# An antibody Fv against cytochrome c oxidase subunit 6

The starting design was an antibody Fv, a pair of heavy and light variable domains, set against a largely helical face of mitochondrial cytochrome c oxidase subunit 6. Every structure and binding outcome described here came from computation, not from experiment.

Target sequence: MGGRYEKEFEAVQDVFELQRNLNNAFAYDLVPSPSVIVAALKAARRVNDYPTAVRIFEGIKAKVENKGQYDEYLKELEPLREELGINLKESMYPDPTR

Starting design: VH: QVQLVQSGAEVKKPGASVKVSCKGSGYTFTNDHIHWVRQAPGQRLEWIGEILVYPRGTKYNQKFKGRVTLTVDISASTAYMELSSLRSEDTAVYYCARDFFLRGELKVIWGQGTLVTVSS VL: DVVMTQSPLSLPVTPGEPASISCRSSQSLVSFLGFTFLNWYLQKPGQSPQLLIYGVSRRASGVPDRFSGSGSGTDFTLKISRVEAEDVGVYYCMQENLKSSTFGQGTKVEIK

Structure prediction before any mutation:
Amino acid sequence: MGGRYEKEFEAVQDVFELQRNLNNAFAYDLVPSPSVIVAALKAARRVNDYPTAVRIFEGIKAKVENKGQYDEYLKELEPLREELGINLKESMYPDPTR
Amino acid sequence: QVQLVQSGAEVKKPGASVKVSCKGSGYTFTNDHIHWVRQAPGQRLEWIGEILVYPRGTKYNQKFKGRVTLTVDISASTAYMELSSLRSEDTAVYYCARDFFLRGELKVIWGQGTLVTVSS
Amino acid sequence: DVVMTQSPLSLPVTPGEPASISCRSSQSLVSFLGFTFLNWYLQKPGQSPQLLIYGVSRRASGVPDRFSGSGSGTDFTLKISRVEAEDVGVYYCMQENLKSSTFGQGTKVEIK
């Protein structure tokens, strides 16, 4: 099942297509797998939708159970995030209580 | 060329069921959303539900909860809507619509509609 | 349960004049990830509906540029810059979210 999402994001050529595919991928209580997230981030870069790339990380943060799980996603995605030039919202607007 | 051809008109008695088919051709299923919409005579469009090919799932208008079942046969490129416990208020034209992306553009293709008449 | 309310419900127009149709939702249509899925359809007399606008403002393939969509949150507008005789029919807004899709009541556009 994850392979179909990856293929769907690989075919994305439009911002609306990207956004609908993301909406569906995040529809359940579980966070999409890292491979699905990688495909989605590459699609966001391809269609030049930087705000959506940032929102993908916000979506992961909102769906995980704790900060440790989020940090695990960040670690797995760090090479791609840096390659694509994606700045996290928390890096641009630091929260001193965190 | 993408086409949706629906099954023919039906006349049913109250309490019966109807199954409307929607056959398509001319495209490859990927992230298809197949919607079912009805329109009673002189009334607005009313969304019945949708079936997603991937991930496989259904959404139903709560008004029809328990009476409608949506299915799809991917190999036959055919979607089905079954509505049970028919009432006279269910008399309407029933449409299927497939939305999909082709070359980065959203396409929505509608069937021709199927008249279902429920009368005693 | 999202309710979509269109205004006006009947819109007699003179050919060549602009037309504007309002669509208001009972709640924000901004999704969890910040997206808005608001579409416009036209049902011409005796025909199946056809897509005009998707994602608030994107014109579907083959739709003339006299049609434009705008809006955000709960308030959306379809504009026709110069109405033509072929534009008559019933216009519907439609929202889609993770639970359901909802049409507005429709706006009947006709030549006066």
């Amino acid at each position: 099942m994850g392979g179909r999402y990856e293929k769907e994001f690989e075919a994305v050529q439009d911002v609306f297509e990207l956004q609908r595919n993301l909406n569906n991928a995040f529809a359940y209580d579980l966070v999409p797998s890292p491979s699905v997230i990688v495909a989605a981030l590459k699609a966001a870069r391809r269609v030049n939708d930087y705000p959506t790339a940032v929102r993908i990380f916000e979506g992961i943060k909102a769906k995980v159970e704790n900060k440790g799980q989020y940090d695990e996603y960040l670690k797995e995605l760090e090479p791609l995030r840096e390659e694509l030039g994606i700045n996290l919202k928390e890096s641009m607007y630091p929260d001193p209580t965190r | 060329q993408v086409q949706l051809v629906q099954s023919g008109a039906e006349v049913k008695k109250p309490g019966a069921s109807v199954k409307v088919s929607c056959k398509g051709s001319g495209y490859t299923f990927t992230n298809d959303h197949i919607h079912w919409v009805r329109q009673a005579p002189g009334q607005r469009l009313e969304w019945i539900g949708e079936i997603l090919v991937y991930p496989r799932g259904t959404k139903y208008n709560q008004k029809f909860k328990g009476r409608v079942t949506l299915t799809v046969d991917i190999s036959a490129s055919t979607a089905y809507m079954e509505l049970s416990s028919l009432r006279s208020e269910d008399t309407a034209v029933y449409y299927c619509a497939r939305d999909f992306f082709l070359r980065g553009e959203l396409k929505v293709i509608w069937g021709q509609g199927t008249l279902v008449t429920v009368s005693s | 349960d999202v309710v979509m309310t269109q205004s006006p419900l009947s819109l007699p127009v003179t050919p060549g004049e602009p037309a504007s149709i309002s669509c208001r939702s009972s709640q924000s249509l901004v999704s969890f990830l910040g997206f808005t899925f608001l579409n416009w359809y036209l049902q011409k007399p005796g025909q199946s509906p056809q897509l005009l606008i998707y994602g608030v403002s994107r014109r579907a393939s083959g739709v003339p540029d006299r049609f434009s969509g705008s809006g955000s949150g709960t308030d959306f507008t379809l504009k026709i810059s110069r109405v033509e005789a072929e534009d008559v029919g019933v216009y519907y807004c439609m929202q889609e979210n993770l639970k359901s899709s909802t049409f507005g009541q429709g706006t009947k556009v006709e030549i006066k």

Binder residues carry the prefix H: or L: for the heavy or light chain, and target residues carry none. Numbering runs sequentially along each chain and follows no antibody scheme.

In the starting model, H:Asp99 and L:Glu96 formed salt bridges with the target's Arg20, while H:Phe101, H:Leu106, L:Phe37 and L:Tyr54 gathered around Phe16. Nearby, L:Arg58 paired with Asp14. CDR-L1 laid hydrophobic side chains against Leu22, Phe26 and their neighbors, and CDR-H1 and CDR-H2 reached Arg4, Tyr5 and Glu8 near the target's N-terminus. Each round edited the best design so far, called the reference, and was compared with it.

## CDR-H1 and CDR-L3

Round 1 combined H:N31S with L:L98M, and after these edits the predicted affinity for the target was higher. L:Leu98 had rested against Asn23 and Ala27; the longer, more flexible methionine kept both and also reached Phe26. H:Asn31 had packed against Glu8 and hydrogen-bonded to it, whereas serine only grazed it. The backbone hydrogen bond from L:Gly34 to Arg55 also disappeared. The added nonpolar contact may have outweighed these losses, but neither edit was tested alone. Both were carried forward.

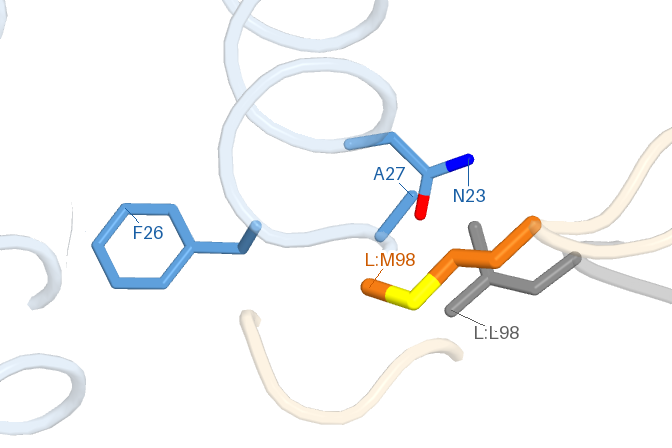
L:L98M is shown with the old side chain in gray, the new one in orange, and target residues Asn23, Phe26 and Ala27 in blue. Only one of the repeated predictions is pictured each time, with dashes for its possible hydrogen bonds; the text counts only contacts that most of the models share.

## Around the target's Arg20 and Phe16

Round 2 paired H:D99R with L:R58K, which according to the prediction made the binder far worse at holding the target. In the reference, H:Asp99 in CDR-H3 bridged to Arg20, and L:Arg58 in CDR-L2 bridged to Asp14 while touching Phe16. The variant could not be placed reliably, so its contacts were unknown. Lysine kept the charge at its position, whereas the new arginine would face another positive residue. That made H:D99R the likelier culprit, although the round did not separate the two.

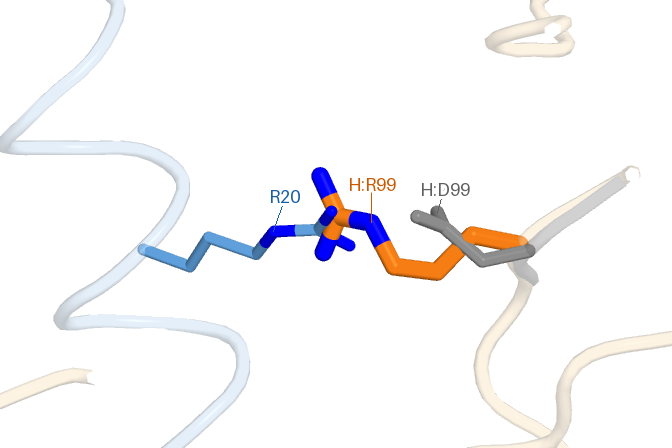
H:D99R is shown beside target Arg20, with the variant laid onto the earlier design's pose.

Round 3 tried H:F101Y, and its effect on predicted binding was strongly detrimental. H:Phe101, also in CDR-H3, had lain against Phe16, Glu17 and Arg20, but no dependable arrangement emerged with tyrosine. The edit added only a hydroxyl, which suggested that the site lacked either room for it or a partner to repay the cost of burying it.

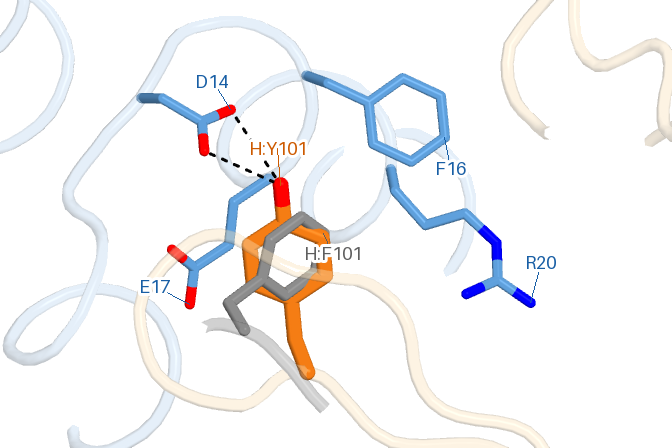
H:F101Y is shown with target Asp14, Phe16, Glu17 and Arg20.

Round 4 introduced L:Y54V, which greatly weakened the computed affinity. Although a framework residue, L:Tyr54 had packed directly against Phe16. With valine, the model no longer settled on a convincing complex. A short, branched side chain probably could not replace the broad surface that a ring offered to Phe16.

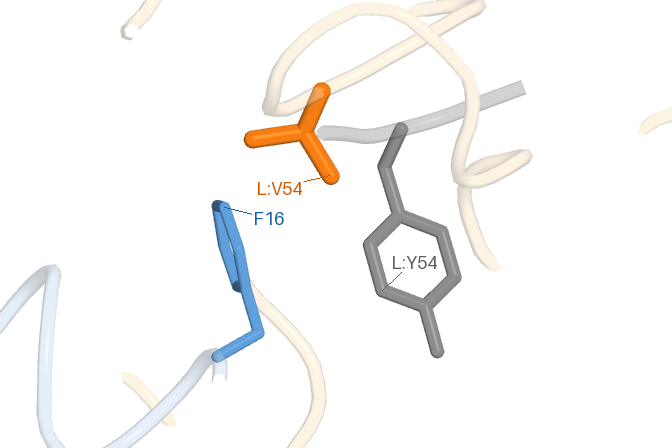
L:Y54V is shown next to target Phe16.

In round 5, once H:D99Y was made, the modelled interaction was severely undermined. Tyrosine could not supply the aspartate's salt bridge to Arg20, and the variant's position on the target was uncertain. This time the position was changed alone and without adding a positive charge. Both replacements tried here were consistent with a need for a small acidic residue, though lost charge and added bulk could not be told apart.

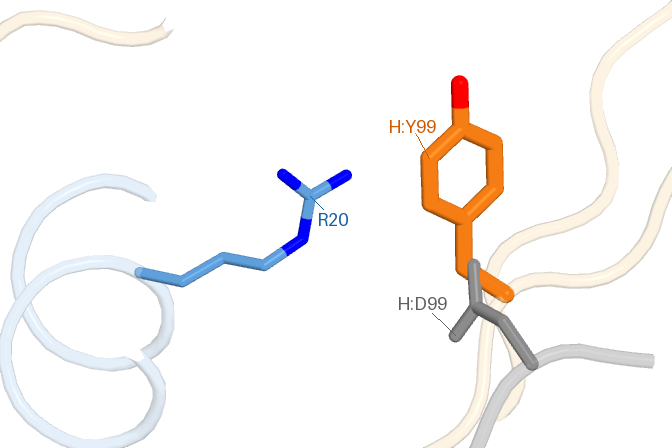
H:D99Y is shown next to target Arg20.

## CDR-H2 and CDR-L2

After H:Y54S in round 6, the predicted affinity was about the same. This CDR-H2 tyrosine had leaned on Arg4, which serine scarcely reached, so that contact apparently contributed little. The contrast with the light-chain tyrosine of round 4 showed that two rings can both touch a target and yet matter very differently. The reference kept H:Tyr54.

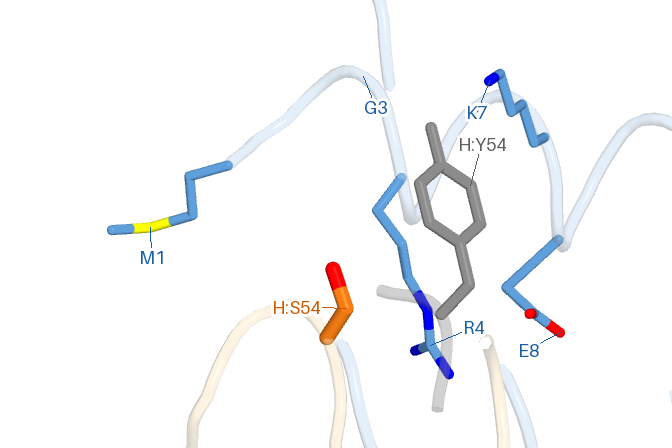
H:Y54S is shown with target residues including Arg4, Lys7 and Glu8.

Round 7 tested L:R58E, which was predicted to make the binder far worse at holding the target. The arginine had provided a salt bridge to Asp14 and packing against Phe16; the glutamate variant gave no trustworthy structure. A likely explanation was that the shorter, acidic side chain gave up both contacts and repelled Asp14. Whether lysine would suffice remained open, because it had appeared only alongside H:D99R.

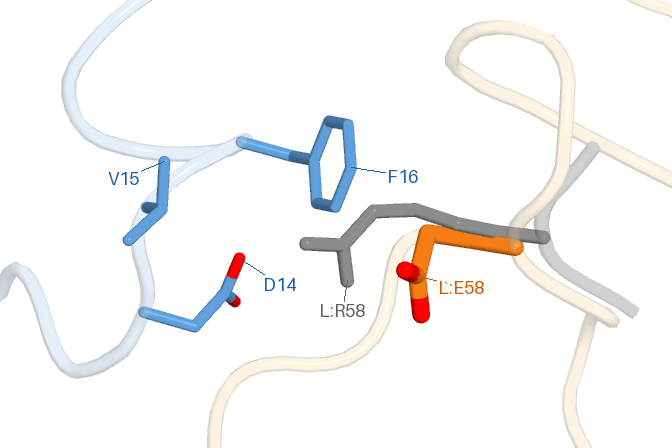
L:R58E is shown with target Asp14, Val15 and Phe16.

The effect of L:G55R on computed binding, in round 8, was highly detrimental. L:Gly55 in CDR-L2 had only brushed Phe16, and the arginine variant could not be positioned with confidence. Losing so faint a contact would not explain the result. More plausibly, a long, charged side chain crowded the space around Phe16 or disturbed a loop shape that glycine allowed.

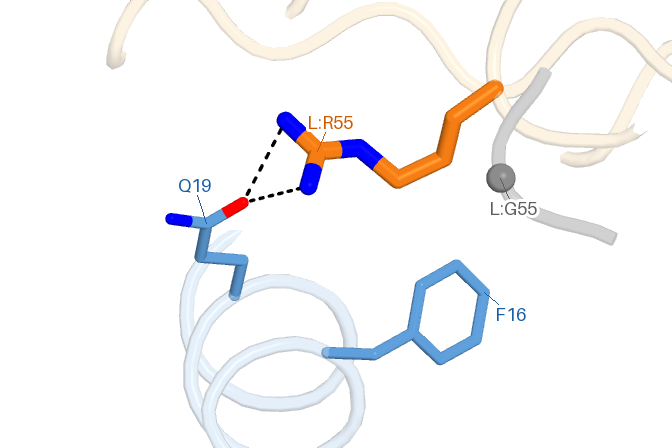
L:G55R is shown with target Phe16 and Gln19.

## CDR-H3 and CDR-L3

Round 9 brought H:F101R, which sharply weakened the expected affinity. The phenylalanine's contacts with Phe16, Glu17 and Arg20 gave way to a complex too uncertain to interpret. Arginine might in principle have paired with Glu17, but it also removed the ring and brought positive charge near Arg20. Together with round 3, this pointed to a preference for a nonpolar ring of phenylalanine's size.

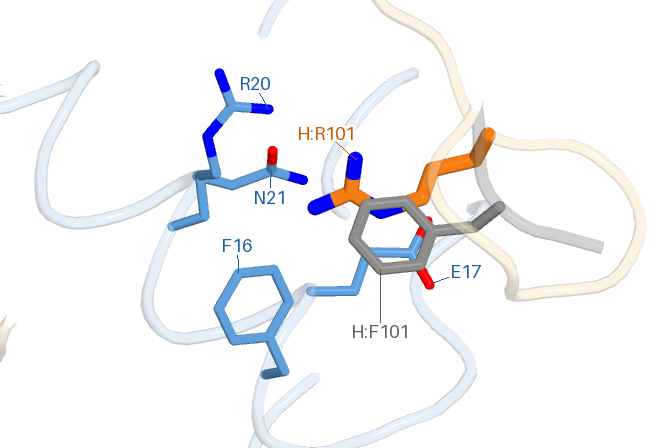
H:F101R is shown with target Phe16, Glu17, Arg20 and Asn21.

Once L:E96Q was made in round 10, the predicted interaction was badly undermined. L:Glu96 in CDR-L3 had been the other acidic partner of Arg20, and no reliable binding geometry was found with glutamine. Because the two side chains are nearly the same size and shape, the loss of negative charge was the most natural explanation.

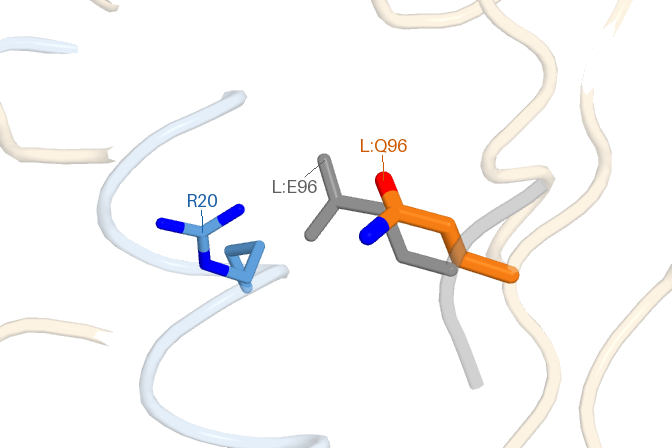
L:E96Q is shown next to target Arg20.

## Near the target's N-terminus

After H:P55I in round 11, the computed affinity was higher. H:Pro55 in CDR-H2 had touched Arg4 and Tyr5. Isoleucine kept Tyr5, left Arg4, and reached Met1 and Tyr28. Its larger, branched surface probably suited this cluster of methionine and tyrosines, and removing proline may also have let the loop adjust. This variant became the reference.

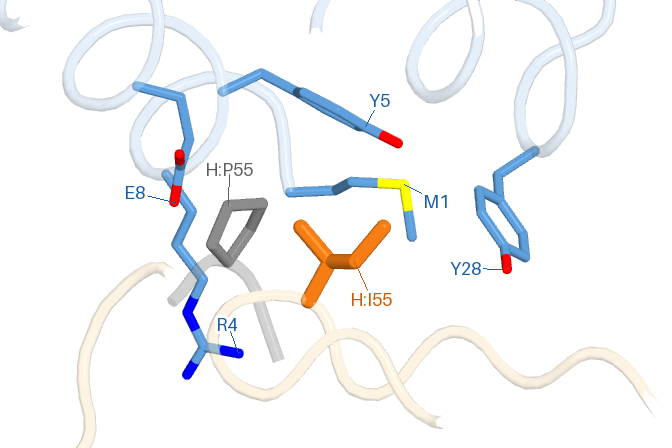
H:P55I is shown with target residues including Met1, Arg4, Tyr5 and Tyr28.

According to the prediction for round 12, H:S31H left the binder about as good at holding the target as before. In the updated reference, H:Ser31 formed a hydrogen bond to Glu8, and histidine did likewise. Elsewhere, H:His33 lost its hydrogen bond to Asn24. The larger polar side chain seemed to add nothing, and serine stayed.

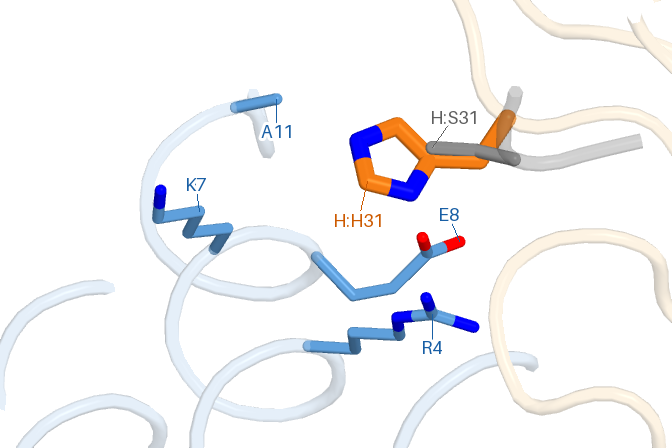
H:S31H is shown with target Arg4, Lys7, Glu8 and Ala11.

## From the target's Phe16 to Tyr28

Round 13 combined H:F101T and L:F37Y, and their effect on modelled binding was strongly detrimental. H:Phe101 had contacted Phe16 and Glu17, while L:Phe37 in CDR-L1 had spanned Phe16, Gln19, Arg20 and Asn23. The variant had no credible placement on the target. Losing the heavy-chain ring fitted the earlier results at that position, but the added light-chain hydroxyl might also have hurt, and the blame could not be divided.

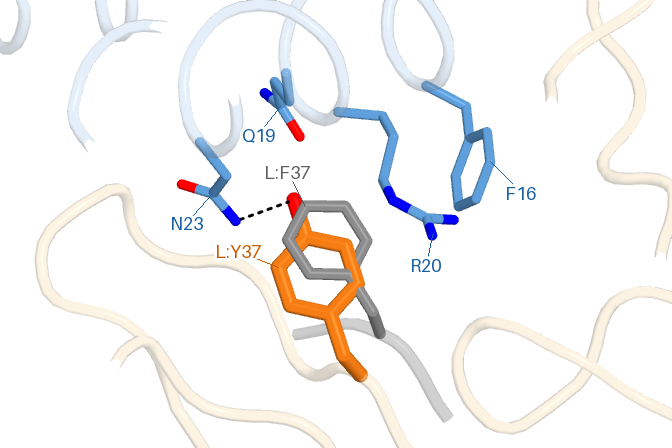
L:F37Y is shown with target Phe16, Gln19, Arg20 and Asn23.

Round 14 made H:G57N, which left the predicted affinity roughly as it was. H:Gly57 in CDR-H2 had hardly met Tyr28, whereas asparagine hydrogen-bonded to it. However, H:Leu52 and H:Ile55 lost their packing against Tyr28, and H:His33 lost its bond to Asn24. The gain and the losses plausibly cancelled, and glycine was retained.

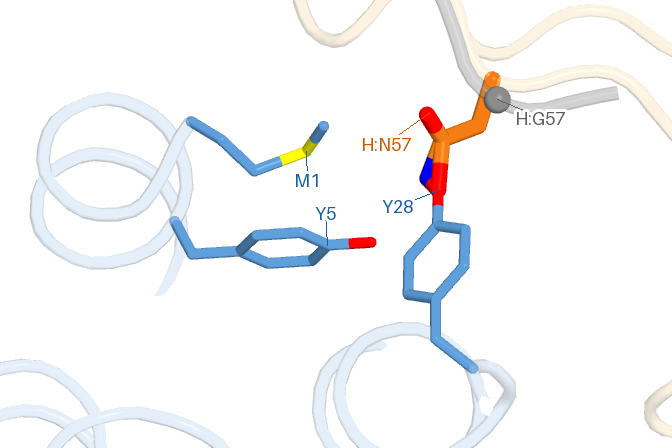
H:G57N is shown with target Met1, Tyr5 and Tyr28.

Once L:S31D was made in round 15, the predicted interaction was strengthened. L:Ser31 in CDR-L1 had only skimmed Asn23, but aspartate formed a hydrogen bond with it, perhaps because a carboxylate reaches farther and readily accepts a bond from an amide. L:Met98 also regained packing against Asn23, which had lapsed since round 1. Meanwhile, the salt bridge from L:Glu96 to Arg20 was lost, so that bridge alone may not explain round 10. The edit was kept.

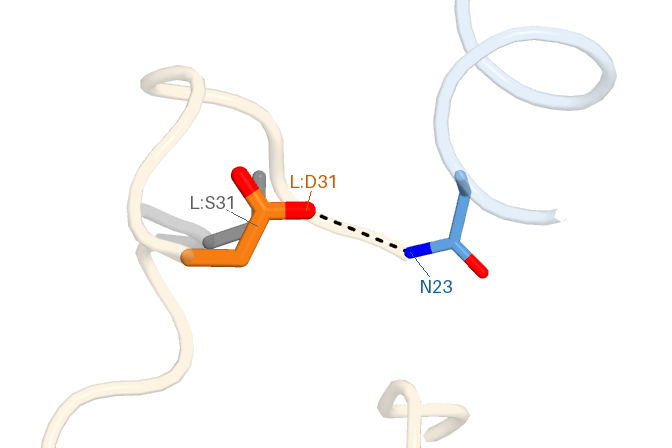
L:S31D is shown next to target Asn23.

## The interface as a whole

The best design was that of round 15, carrying H:N31S, H:P55I, L:S31D and L:L98M. It ranked far above the start in predicted binding, and its interface was modelled with moderate confidence.

Final design: VH: QVQLVQSGAEVKKPGASVKVSCKGSGYTFTSDHIHWVRQAPGQRLEWIGEILVYIRGTKYNQKFKGRVTLTVDISASTAYMELSSLRSEDTAVYYCARDFFLRGELKVIWGQGTLVTVSS VL: DVVMTQSPLSLPVTPGEPASISCRSSQSLVDFLGFTFLNWYLQKPGQSPQLLIYGVSRRASGVPDRFSGSGSGTDFTLKISRVEAEDVGVYYCMQENMKSSTFGQGTKVEIK

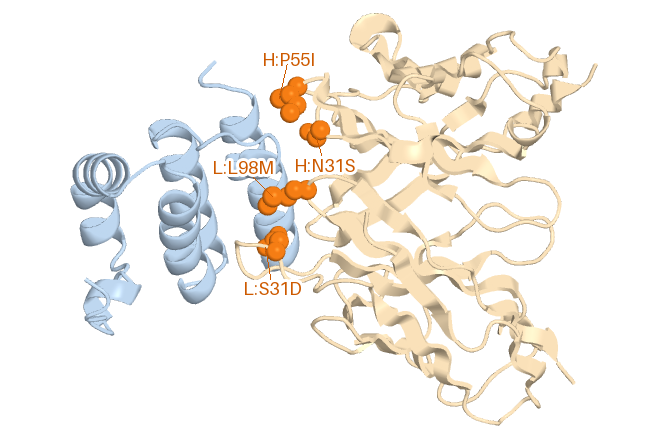
The whole final complex is shown with the target in pale blue, the binder in pale orange, and side chains that differ from the start as orange spheres.

The predictions favored a binder built around the target's Phe16 and Arg20. That meant phenylalanine at H:101, an aromatic ring at L:54, acidic side chains at H:99 and L:96, arginine at L:58 facing Asp14, and glycine at L:55. L:Phe37 belonged to the same cluster, though it was never edited alone.

Around this core, the predictions favored a branched hydrophobic residue at H:55 for Tyr5 and Tyr28, aspartate at L:31 for Asn23, and methionine at L:98 together with serine at H:31. Positions H:31, H:54 and H:57 tolerated the polar replacements tried. The edits to avoid, on these predictions, were those that removed or reversed the core's charges, replaced its rings or made them more polar, or put a bulky residue in place of the glycine beside Phe16.